Substitutions in an antibody Fv against an archaeal Mrr domain protein

The target is a restriction endonuclease type IV Mrr domain-containing protein from Candidatus Bathyarchaeota archaeon.

Target sequence: MSIRRSRTQPYEKGRGFEYKVKRHLEGVGYTVFRSGGSRGPADLVAIKRDEVLLIQCRLHGYLNPKRRERLRVLAGNLGARAILAYREGRRLTLEVIWGGGGGGGR

Starting Fv, numbered sequentially along each chain: VH: EVQLVESGGGLVQPGGSLRLSCAASGFTLSSYHMTWVRQAPGKGLEWVSYIEADGSKTYYADSVKGRFTISRDNSKNTLYLQMNSLRAEDTAVYYCARVATGVYKSGFDVWGQGTLVTVSS VL: DIQMTQSPSSLSASVGDRVTITCQASQDIEDDLNWYQQKPGKAPKLLIYDVDKLQTGVPSRFSGSGSGTDFTFTISSLQPEDIATYYCQQDYSYSWTFGQGTKVEIK

Here is the predicted structure of the unmutated complex.
């Protein structure tokens, strides 16, 4: 069996990226739920002892100001952290939009 | 009054450079994401570039990536677009625009009147 | 990139007519759709944001509806000052794509 080296993996659409973010967070100890076809303010909710992450997933690192603020407000009301997950090239980046001082994870 | 005023357009040869300025008045530039949108003669609107309020992220249309640079000088309340390696297809009116912010606000809510860039032999 | 397709490309209507323009996104953009008006020789002006919210100072004859991939812009009673080109625009994702525009003329 020959090894393929010249191309990146085929991309999945946005749902594929959400799943990769979910698996990453599970790998660092979160229990993660996807909102599914919901139009809620977060794509994923990740839960760990004493910590809740509200996560929006985007392929290009952009979340419009309305949705950023909506996520920030919800996180504040719940004592959660607001996270934008996005891809830079092949690298997953977790940007903290809002979240109290110093918490445990990404 | 809230205003955006573009300047720096003109006639330039292919391969040349121009720097566009967008002066903001009536609001603090550092509170807003900003964008450039262009319109070729007789054509529709085409997004060109976008910069976040603190300058930490910039975005470019594929057609200008590597040739154009968006920047901001918040102390001068001014947005810039450096355009290098200009091509005939870059001929357009260039608008700067303000990105609305807040929980229930969206869209490009303030536009300048535009500055014409003509790239011609 | 998210493609935004408007229909029709142009239309002519009489004063007082109801005008409808559609905009289709190539993927689900939820409610992240805006509408702009551009009068001849002028800069674009934001009319409607988030599908159906009127920008301050915009007359109530303008309205929008839709969600997901299919959106509609309506002028309930066309006025002479509404001669313009209308653009939809997504701000869900990177590229901030505009539709190609719909030119509205008075017959």
């Amino acid at each position: 069996m020959s090894i393929r080296r010249s191309r990146t993996q085929p991309y999945e659409k946005g749902r594929g990226f959400e799943y990769k973010v979910k698996r990453h967070l599970e790998g660092v100890g979160y229990t993660v739920f996807r909102s599914g076809g919901s139009r809620g303010p977060a794509d994923l909710v990740a839960i760990k002892r004493d910590e809740v992450l509200l996560i929006q997933c985007r392929l290009h690192g952009y979340l419009n100001p309305k949705r950023r603020e909506r996520l920030r407000v919800l996180a504040g009301n719940l004592g959660a952290r607001a996270i934008l997950a996005y891809r830079e090239g092949r690298r997953l980046t977790l940007e903290v939009i809002w979240g109290g001082g110093g918490g445990g994870g990404r | 009054e809230v205003q955006l005023v573009e300047s720096g357009g003109g006639l330039v040869q292919p391969g040349g450079s121009l720097r566009l300025s967008c002066a903001a008045s009536g609001f603090t530039l550092s509170s807003y994401h900003m964008t450039w949108v262009r319109q070729a003669p007789g054509k529709g609107l085409e997004w060109v570039s976008y910069i976040e309020a603190d300058g930490s992220k910039t975005y470019y249309a594929d057609s200008v990536k590597g040739r154009f640079t968006i920047s901001r000088d918040n102390s001068k309340n001014t947005l810039y677009l450096q355009m290098n390696s200009l091509r005939a297809e870059d001929t357009a009116v260039y608008y700067c625009a303000r990105v609305a912010t807040g929980v229930y606000k969206s869209g490009f809510d303030v536009w300048g009147q535009g500055t014409l860039v003509t790239v011609s032999s | 990139d998210i493609q935004m397709t408007q229909s029709p490309s142009s239309l002519s209507a009489s004063v007082g007519d109801r005008v409808t323009i559609t905009c289709q996104a190539s993927q689900d953009i939820e409610d992240d759709l805006n509408w702009y008006q551009q009068k001849p020789g002028k800069a674009p002006k934001l009319l409607i944001y988030d599908v159906d919210k009127l920008q301050t100072g915009v007359p109530s004859r303008f309205s929008g509806s839709g969600s997901g991939t299919d959106f509609t812009f309506t002028i309930s009673s066309l006025q002479p000052e509404d001669i313009a080109t209308y653009y939809c625009q997504q701000d869900y994702s990177y590229s901030w794509t505009f539709g190609q525009g719909t030119k509205v003329e008075i017959k």

Every structure and binding outcome here comes from prediction, not measurement.

Design 1 makes VH Gly102Asp in CDR-H3, where the glycine grazes target Lys66. The substitution is predicted to boost binding, and the design becomes the incumbent. The aspartate finds no steady partner, while VL Asp91 replaces VL Trp96 in hydrogen bonding to target Tyr62. Direct contacts do not explain the gain, though added negative charge may suit this basic surface.

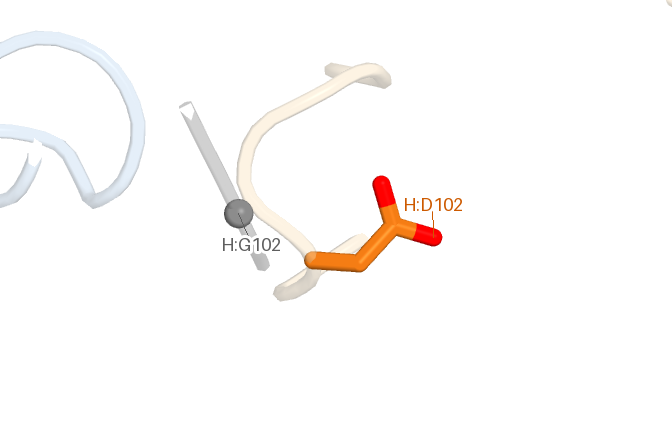
VH Gly102Asp, with the old residue gray and the new orange; target residues, blue in close-ups, are too distant to draw here. The close-ups each come from a single predicted structure, whose polar contacts are dashed; the text goes by what most predictions agree on, which may be fewer bonds.

Design 2 pairs VH Lys105Asn in CDR-H3 with VL Ser93His in CDR-L3. The lysine has no steady contact, and the serine brushes target Tyr62. The pair ranks better and is carried forward. In a shifted pose, the histidine rests against target His60 and the asparagine skims Lys66. VH Val103 gains target Arg70, while VH Lys57 loses target Gly61 and Glu95. Either the new ring contact or removing a positive charge could be responsible.

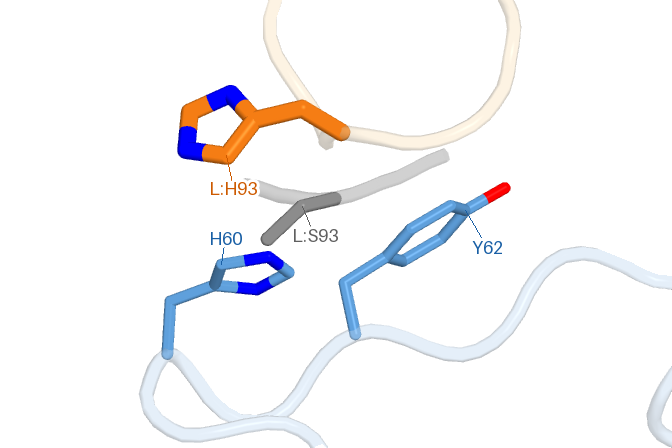
VL Ser93His with target His60 and Tyr62.

Design 3 tries VH Val103Ile in CDR-H3. The valine lies against target Glu69 and Arg70, with a backbone hydrogen bond to the latter. Predicted binding is about the same, so the incumbent stays. Isoleucine keeps both interactions with the arginine but not the glutamate contact, suggesting that its extra carbon adds little.

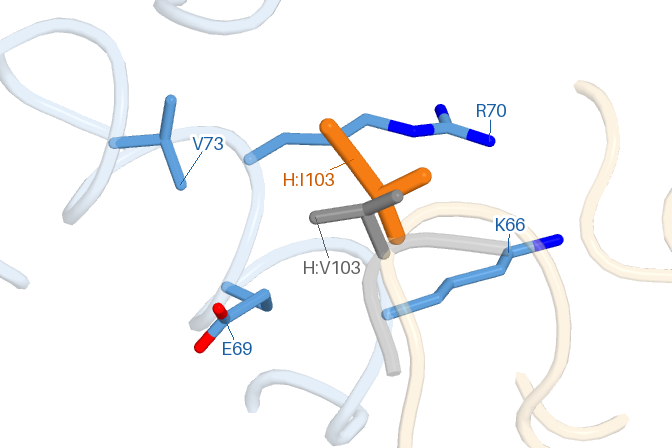
VH Val103Ile with target Lys66, Glu69, Arg70 and Val73.

Design 4 combines VL Asp31Val in CDR-L1 with VL Tyr92Leu in CDR-L3. The aspartate's backbone hydrogen bonds to target Lys66, and the tyrosine leans on target Arg58. Predicted binding is far weaker, and neither substitution is kept. Both new residues make only glancing contacts, and VL Glu30 loses its salt bridge to target Arg58. Aliphatic side chains probably suit this charged patch poorly, although the two effects cannot be separated.

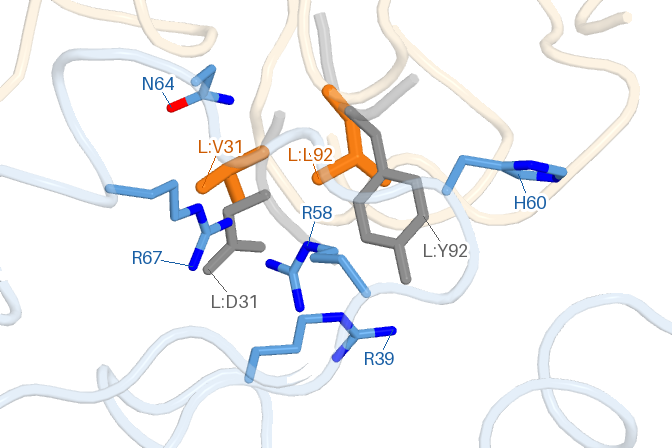
VL Tyr92Leu and Asp31Val with target Arg39, Arg58, His60, Asn64 and Arg67.

Design 5 introduces VH Glu52Gln in CDR-H2, VH Tyr104Asn in CDR-H3 and VL Ser95Gln in CDR-L3. Only the tyrosine has a steady contact, against target Arg70. The design ranks worse than the incumbent and is dropped. The asparagine hydrogen bonds to that arginine, VH Gln52 just reaches target Arg68, and VL Gln95 has no partner. A hydrogen bond may be a poor trade for aromatic packing, and the lost negative charge could also matter.

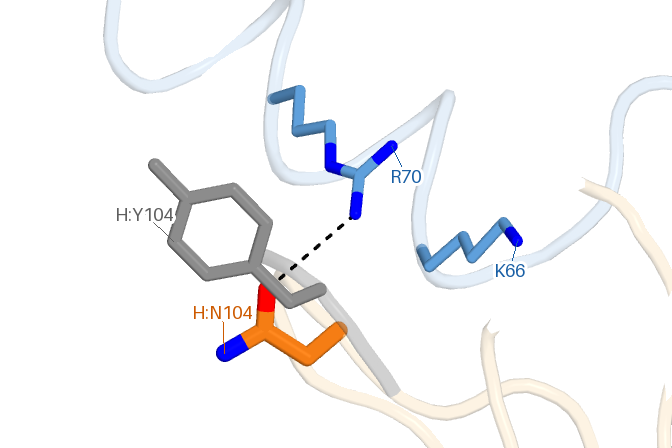
VH Tyr104Asn with target Lys66 and Arg70.

Design 6 makes VL Asp32Glu in CDR-L1. The aspartate hydrogen bonds to target Asn64 and forms salt bridges with Lys66 and Arg67. This single substitution is computed to be unfavorable, so aspartate stays. Glutamate keeps the same partners, but VH Ser106 loses its hydrogen bond to the target Lys66 backbone. With charge unchanged, the longer side chain probably disturbs the local fit.

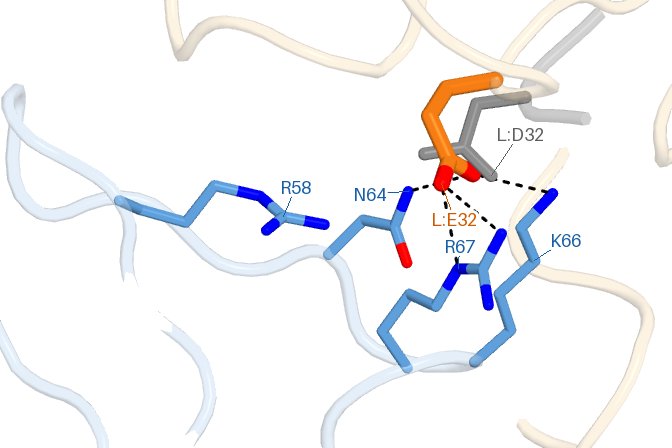
VL Asp32Glu with target Arg58, Asn64, Lys66 and Arg67.

Design 7 joins VH Tyr104Gly to VL Asp31Glu. The tyrosine contacts target Arg70, and the aspartate bonds through its backbone to target Lys66. The design is predicted to bind much more weakly and is set aside. Glutamate adds salt bridges to target Arg39 and Arg67, but glycine hardly reaches the target, and neighboring VH Val103 loses its hold on target Glu69 and Arg70. Removing the ring and making CDR-H3 more flexible may outweigh the new charge pairs.

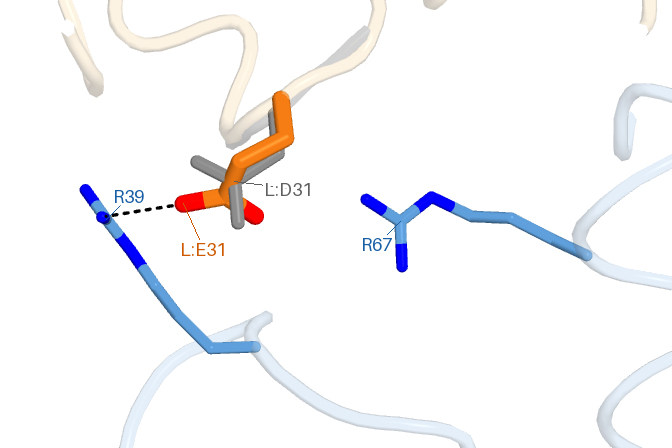
VL Asp31Glu with target Arg39 and Arg67.

Design 8 makes VH Tyr104Val and VH Ser106Asp, both in CDR-H3. The tyrosine meets target Arg70, while the serine sits against target Pro65 and Lys66 and bonds to the lysine's backbone. Together they are predicted to diminish binding, leaving the incumbent in place. Aspartate preserves the serine's contacts, but valine only brushes the arginine, and VH Val103 loses target Glu69. The missing ring is a plausible cause, though it is not isolated.

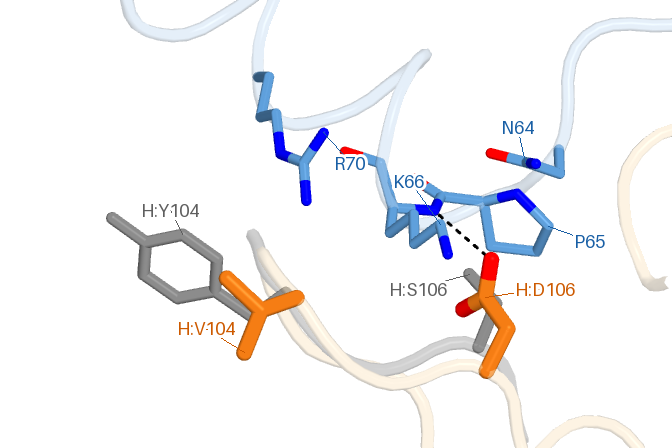
VH Ser106Asp and Tyr104Val with target Asn64, Pro65, Lys66 and Arg70.

Design 9 couples VH Val99Trp in CDR-H3 with VL Glu30Gly in CDR-L1. The valine lightly contacts target Pro65, and the glutamate forms salt bridges with target Arg58 and Arg67 while lying near Asp43. This design ranks far worse and is discarded. Tryptophan settles against the proline and glycine makes a backbone hydrogen bond to target Ser38, but the pose shifts and VH Tyr104 and Ser106 lose contacts. Lost salt bridges, added bulk or both could be the cause.

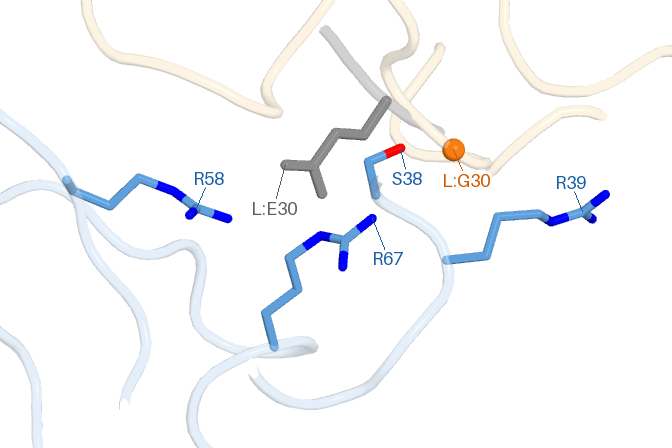
VL Glu30Gly with target Ser38, Arg39, Arg58 and Arg67.

Design 10 tries VH Val103Gln and VH Ser106Gln. The valine touches target Glu69 and Arg70, and the serine touches target Pro65 and Lys66. Predicted binding is weaker, and the incumbent stands. Both glutamines retain most of these contacts, and VH Gln106 adds a hydrogen bond to target Asn64. However, VL Asp31, Asp32 and Trp96 lose contacts, so the longer side chains may unsettle the adjoining light chain.

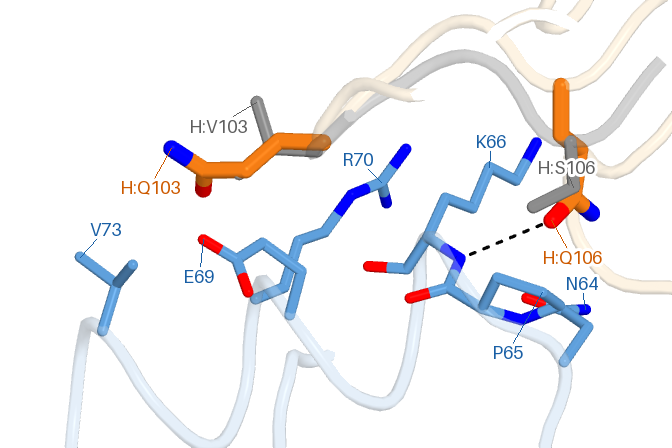
VH Val103Gln and Ser106Gln with target Asn64, Pro65, Lys66, Glu69 and Arg70.

Design 11 carries VH Tyr50Ile in CDR-H2 and VL Asp28Asn in CDR-L1. The tyrosine skims target Tyr62 and Pro65, and the aspartate rests on target Tyr11. The pair is computed to be unfavorable and is not kept. Neither replacement holds a steady contact. Losing these small contacts and a negative charge probably costs more than VH Lys57 recovers by pairing again with target Glu95.

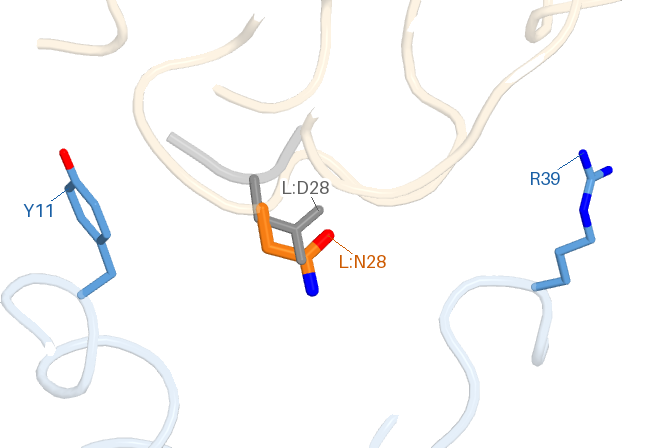
VL Asp28Asn with target Tyr11 and Arg39.

Design 12 makes VH Asn105Tyr, where the asparagine only grazes target Lys66. It ranks worse, so asparagine remains. The tyrosine has no steady partner, and the pose shifts: CDR-H2 regains target Gly61, Tyr62 and Glu95, while VH Val103 and Tyr104 let go of target Arg70. This position seems to act indirectly, through how CDR-H3 sits.

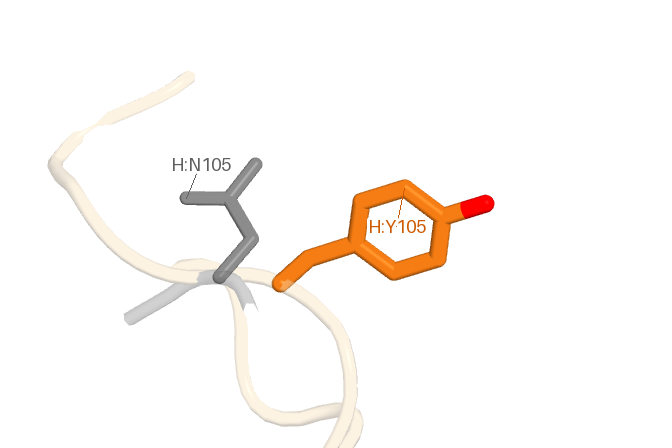
VH Asn105Tyr, with the old binder laid onto the new pose and no target residue near enough to draw.

Design 13 combines VL Asp50Leu in CDR-L2 with VL Tyr92Ser. The aspartate forms salt bridges with target Lys66 and Arg70, and the tyrosine lies against target Arg58. The substitutions are predicted to diminish binding greatly and are dropped. Leucine touches the lysine but cannot pair with its charge, and serine loses target Arg58. CDR-H3 also loses contacts. The missing salt bridges likely contribute, but the serine may share the cost.

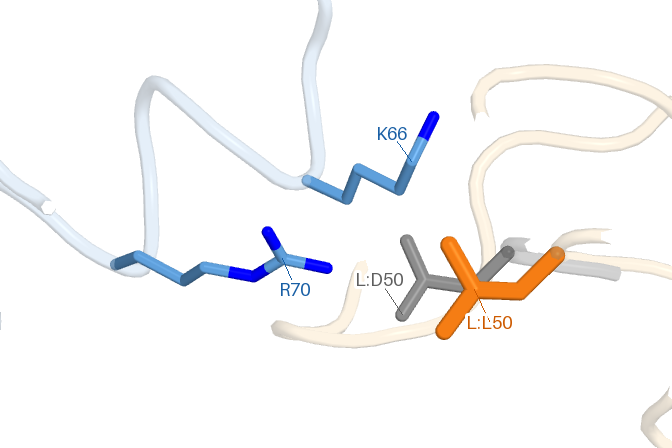
VL Asp50Leu with target Lys66 and Arg70.

Design 14 makes VL Asp28Gly, Glu30Tyr and Asp50Asn. On the target, the first acid touches Tyr11, the second pairs with Arg58 and Arg67, and the third with Lys66 and Arg70. The design is predicted to bind more weakly, and the incumbent holds. Glycine has no steady contact, tyrosine rests on target Ser38, and asparagine keeps both partners through hydrogen bonds. Those neutral bonds probably compensate only partly for removing three negative charges.

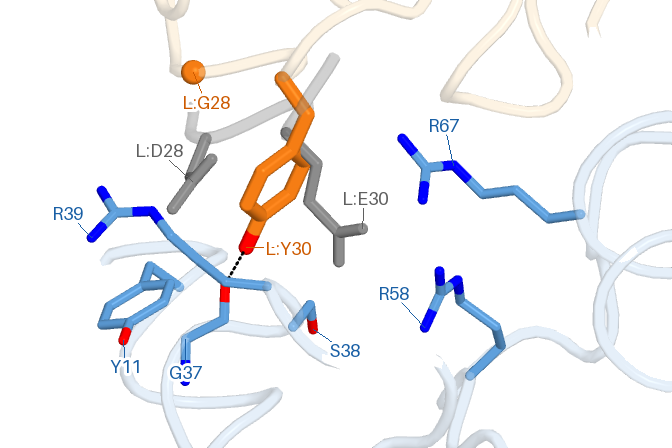
VL Glu30Tyr and Asp28Gly with target Tyr11, Ser38, Arg39, Arg58 and Arg67.

Design 15 brings together VH Val103Ile and, in CDR-L3, VL Tyr92Glu and Trp96His. On the target, the valine contacts Glu69 and Arg70, the tyrosine Arg58, and the tryptophan Tyr62. The design is predicted to bind more tightly and becomes the incumbent. Glutamate takes over the salt bridge to target Arg58 from VL Glu30, which no longer lies near the like-charged target Asp43. Histidine both contacts and hydrogen bonds to target Tyr62, and CDR-H2 regains contacts. Isoleucine holds target Arg70, although VH Tyr104 loses it. Since isoleucine alone made little difference, the light-chain pair is the likelier source of the gain, with neither member isolated.

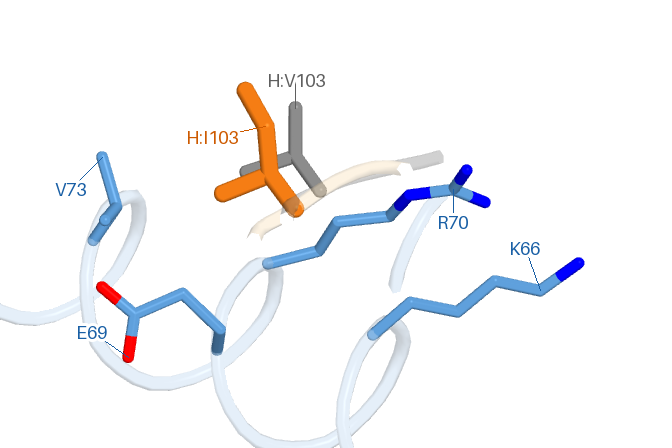
VH Val103Ile with target Lys66, Glu69, Arg70 and Val73.

Design 15 is the best overall and ranks far better than the start. It carries VH Gly102Asp, Val103Ile and Lys105Asn with VL Tyr92Glu, Ser93His and Trp96His, and its interface is predicted with confidence.

Final Fv: VH: EVQLVESGGGLVQPGGSLRLSCAASGFTLSSYHMTWVRQAPGKGLEWVSYIEADGSKTYYADSVKGRFTISRDNSKNTLYLQMNSLRAEDTAVYYCARVATDIYNSGFDVWGQGTLVTVSS VL: DIQMTQSPSSLSASVGDRVTITCQASQDIEDDLNWYQQKPGKAPKLLIYDVDKLQTGVPSRFSGSGSGTDFTFTISSLQPEDIATYYCQQDEHYSHTFGQGTKVEIK

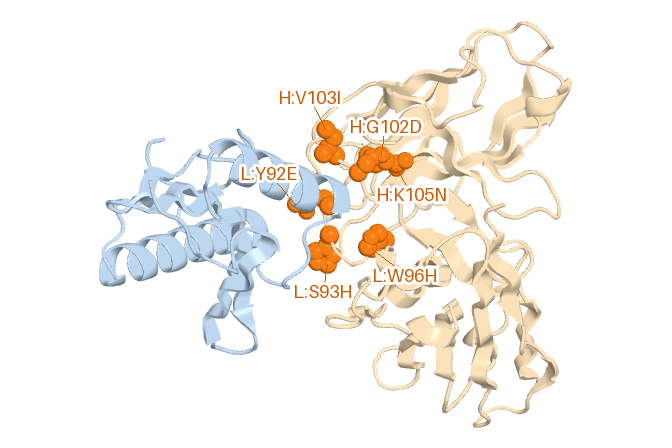
The final complex, with the target pale blue, the binder pale orange and side chains that differ from the start as orange spheres.

The predictions favor an acidic light chain facing the target's basic residues. VL Glu30 pairs with target Arg67, VL Asp32 with target Lys66 and Arg67, VL Asp50 with target Lys66 and Arg70, and VL Glu92 with target Arg58. Length matters too, since aspartate is preferred to glutamate at VL 32. The target loop from His60 to Tyr62 is met by rings that can also hydrogen bond: VH Tyr50 and Tyr59, and VL Tyr94 and His96.

In CDR-H3, the predictions favor aspartate over glycine at VH 102, valine or isoleucine at VH 103 against target Arg70, and asparagine over tyrosine at VH 105. Combined substitutions suggest, less firmly, keeping VH Tyr104 and the small VH Val99 and Ser106 beside target Pro65. The changes to avoid are neutralizing light-chain acids, enlarging those small residues and introducing glycine into contacting loops. A new salt bridge or hydrogen bond may not improve predicted binding if neighboring contacts are lost.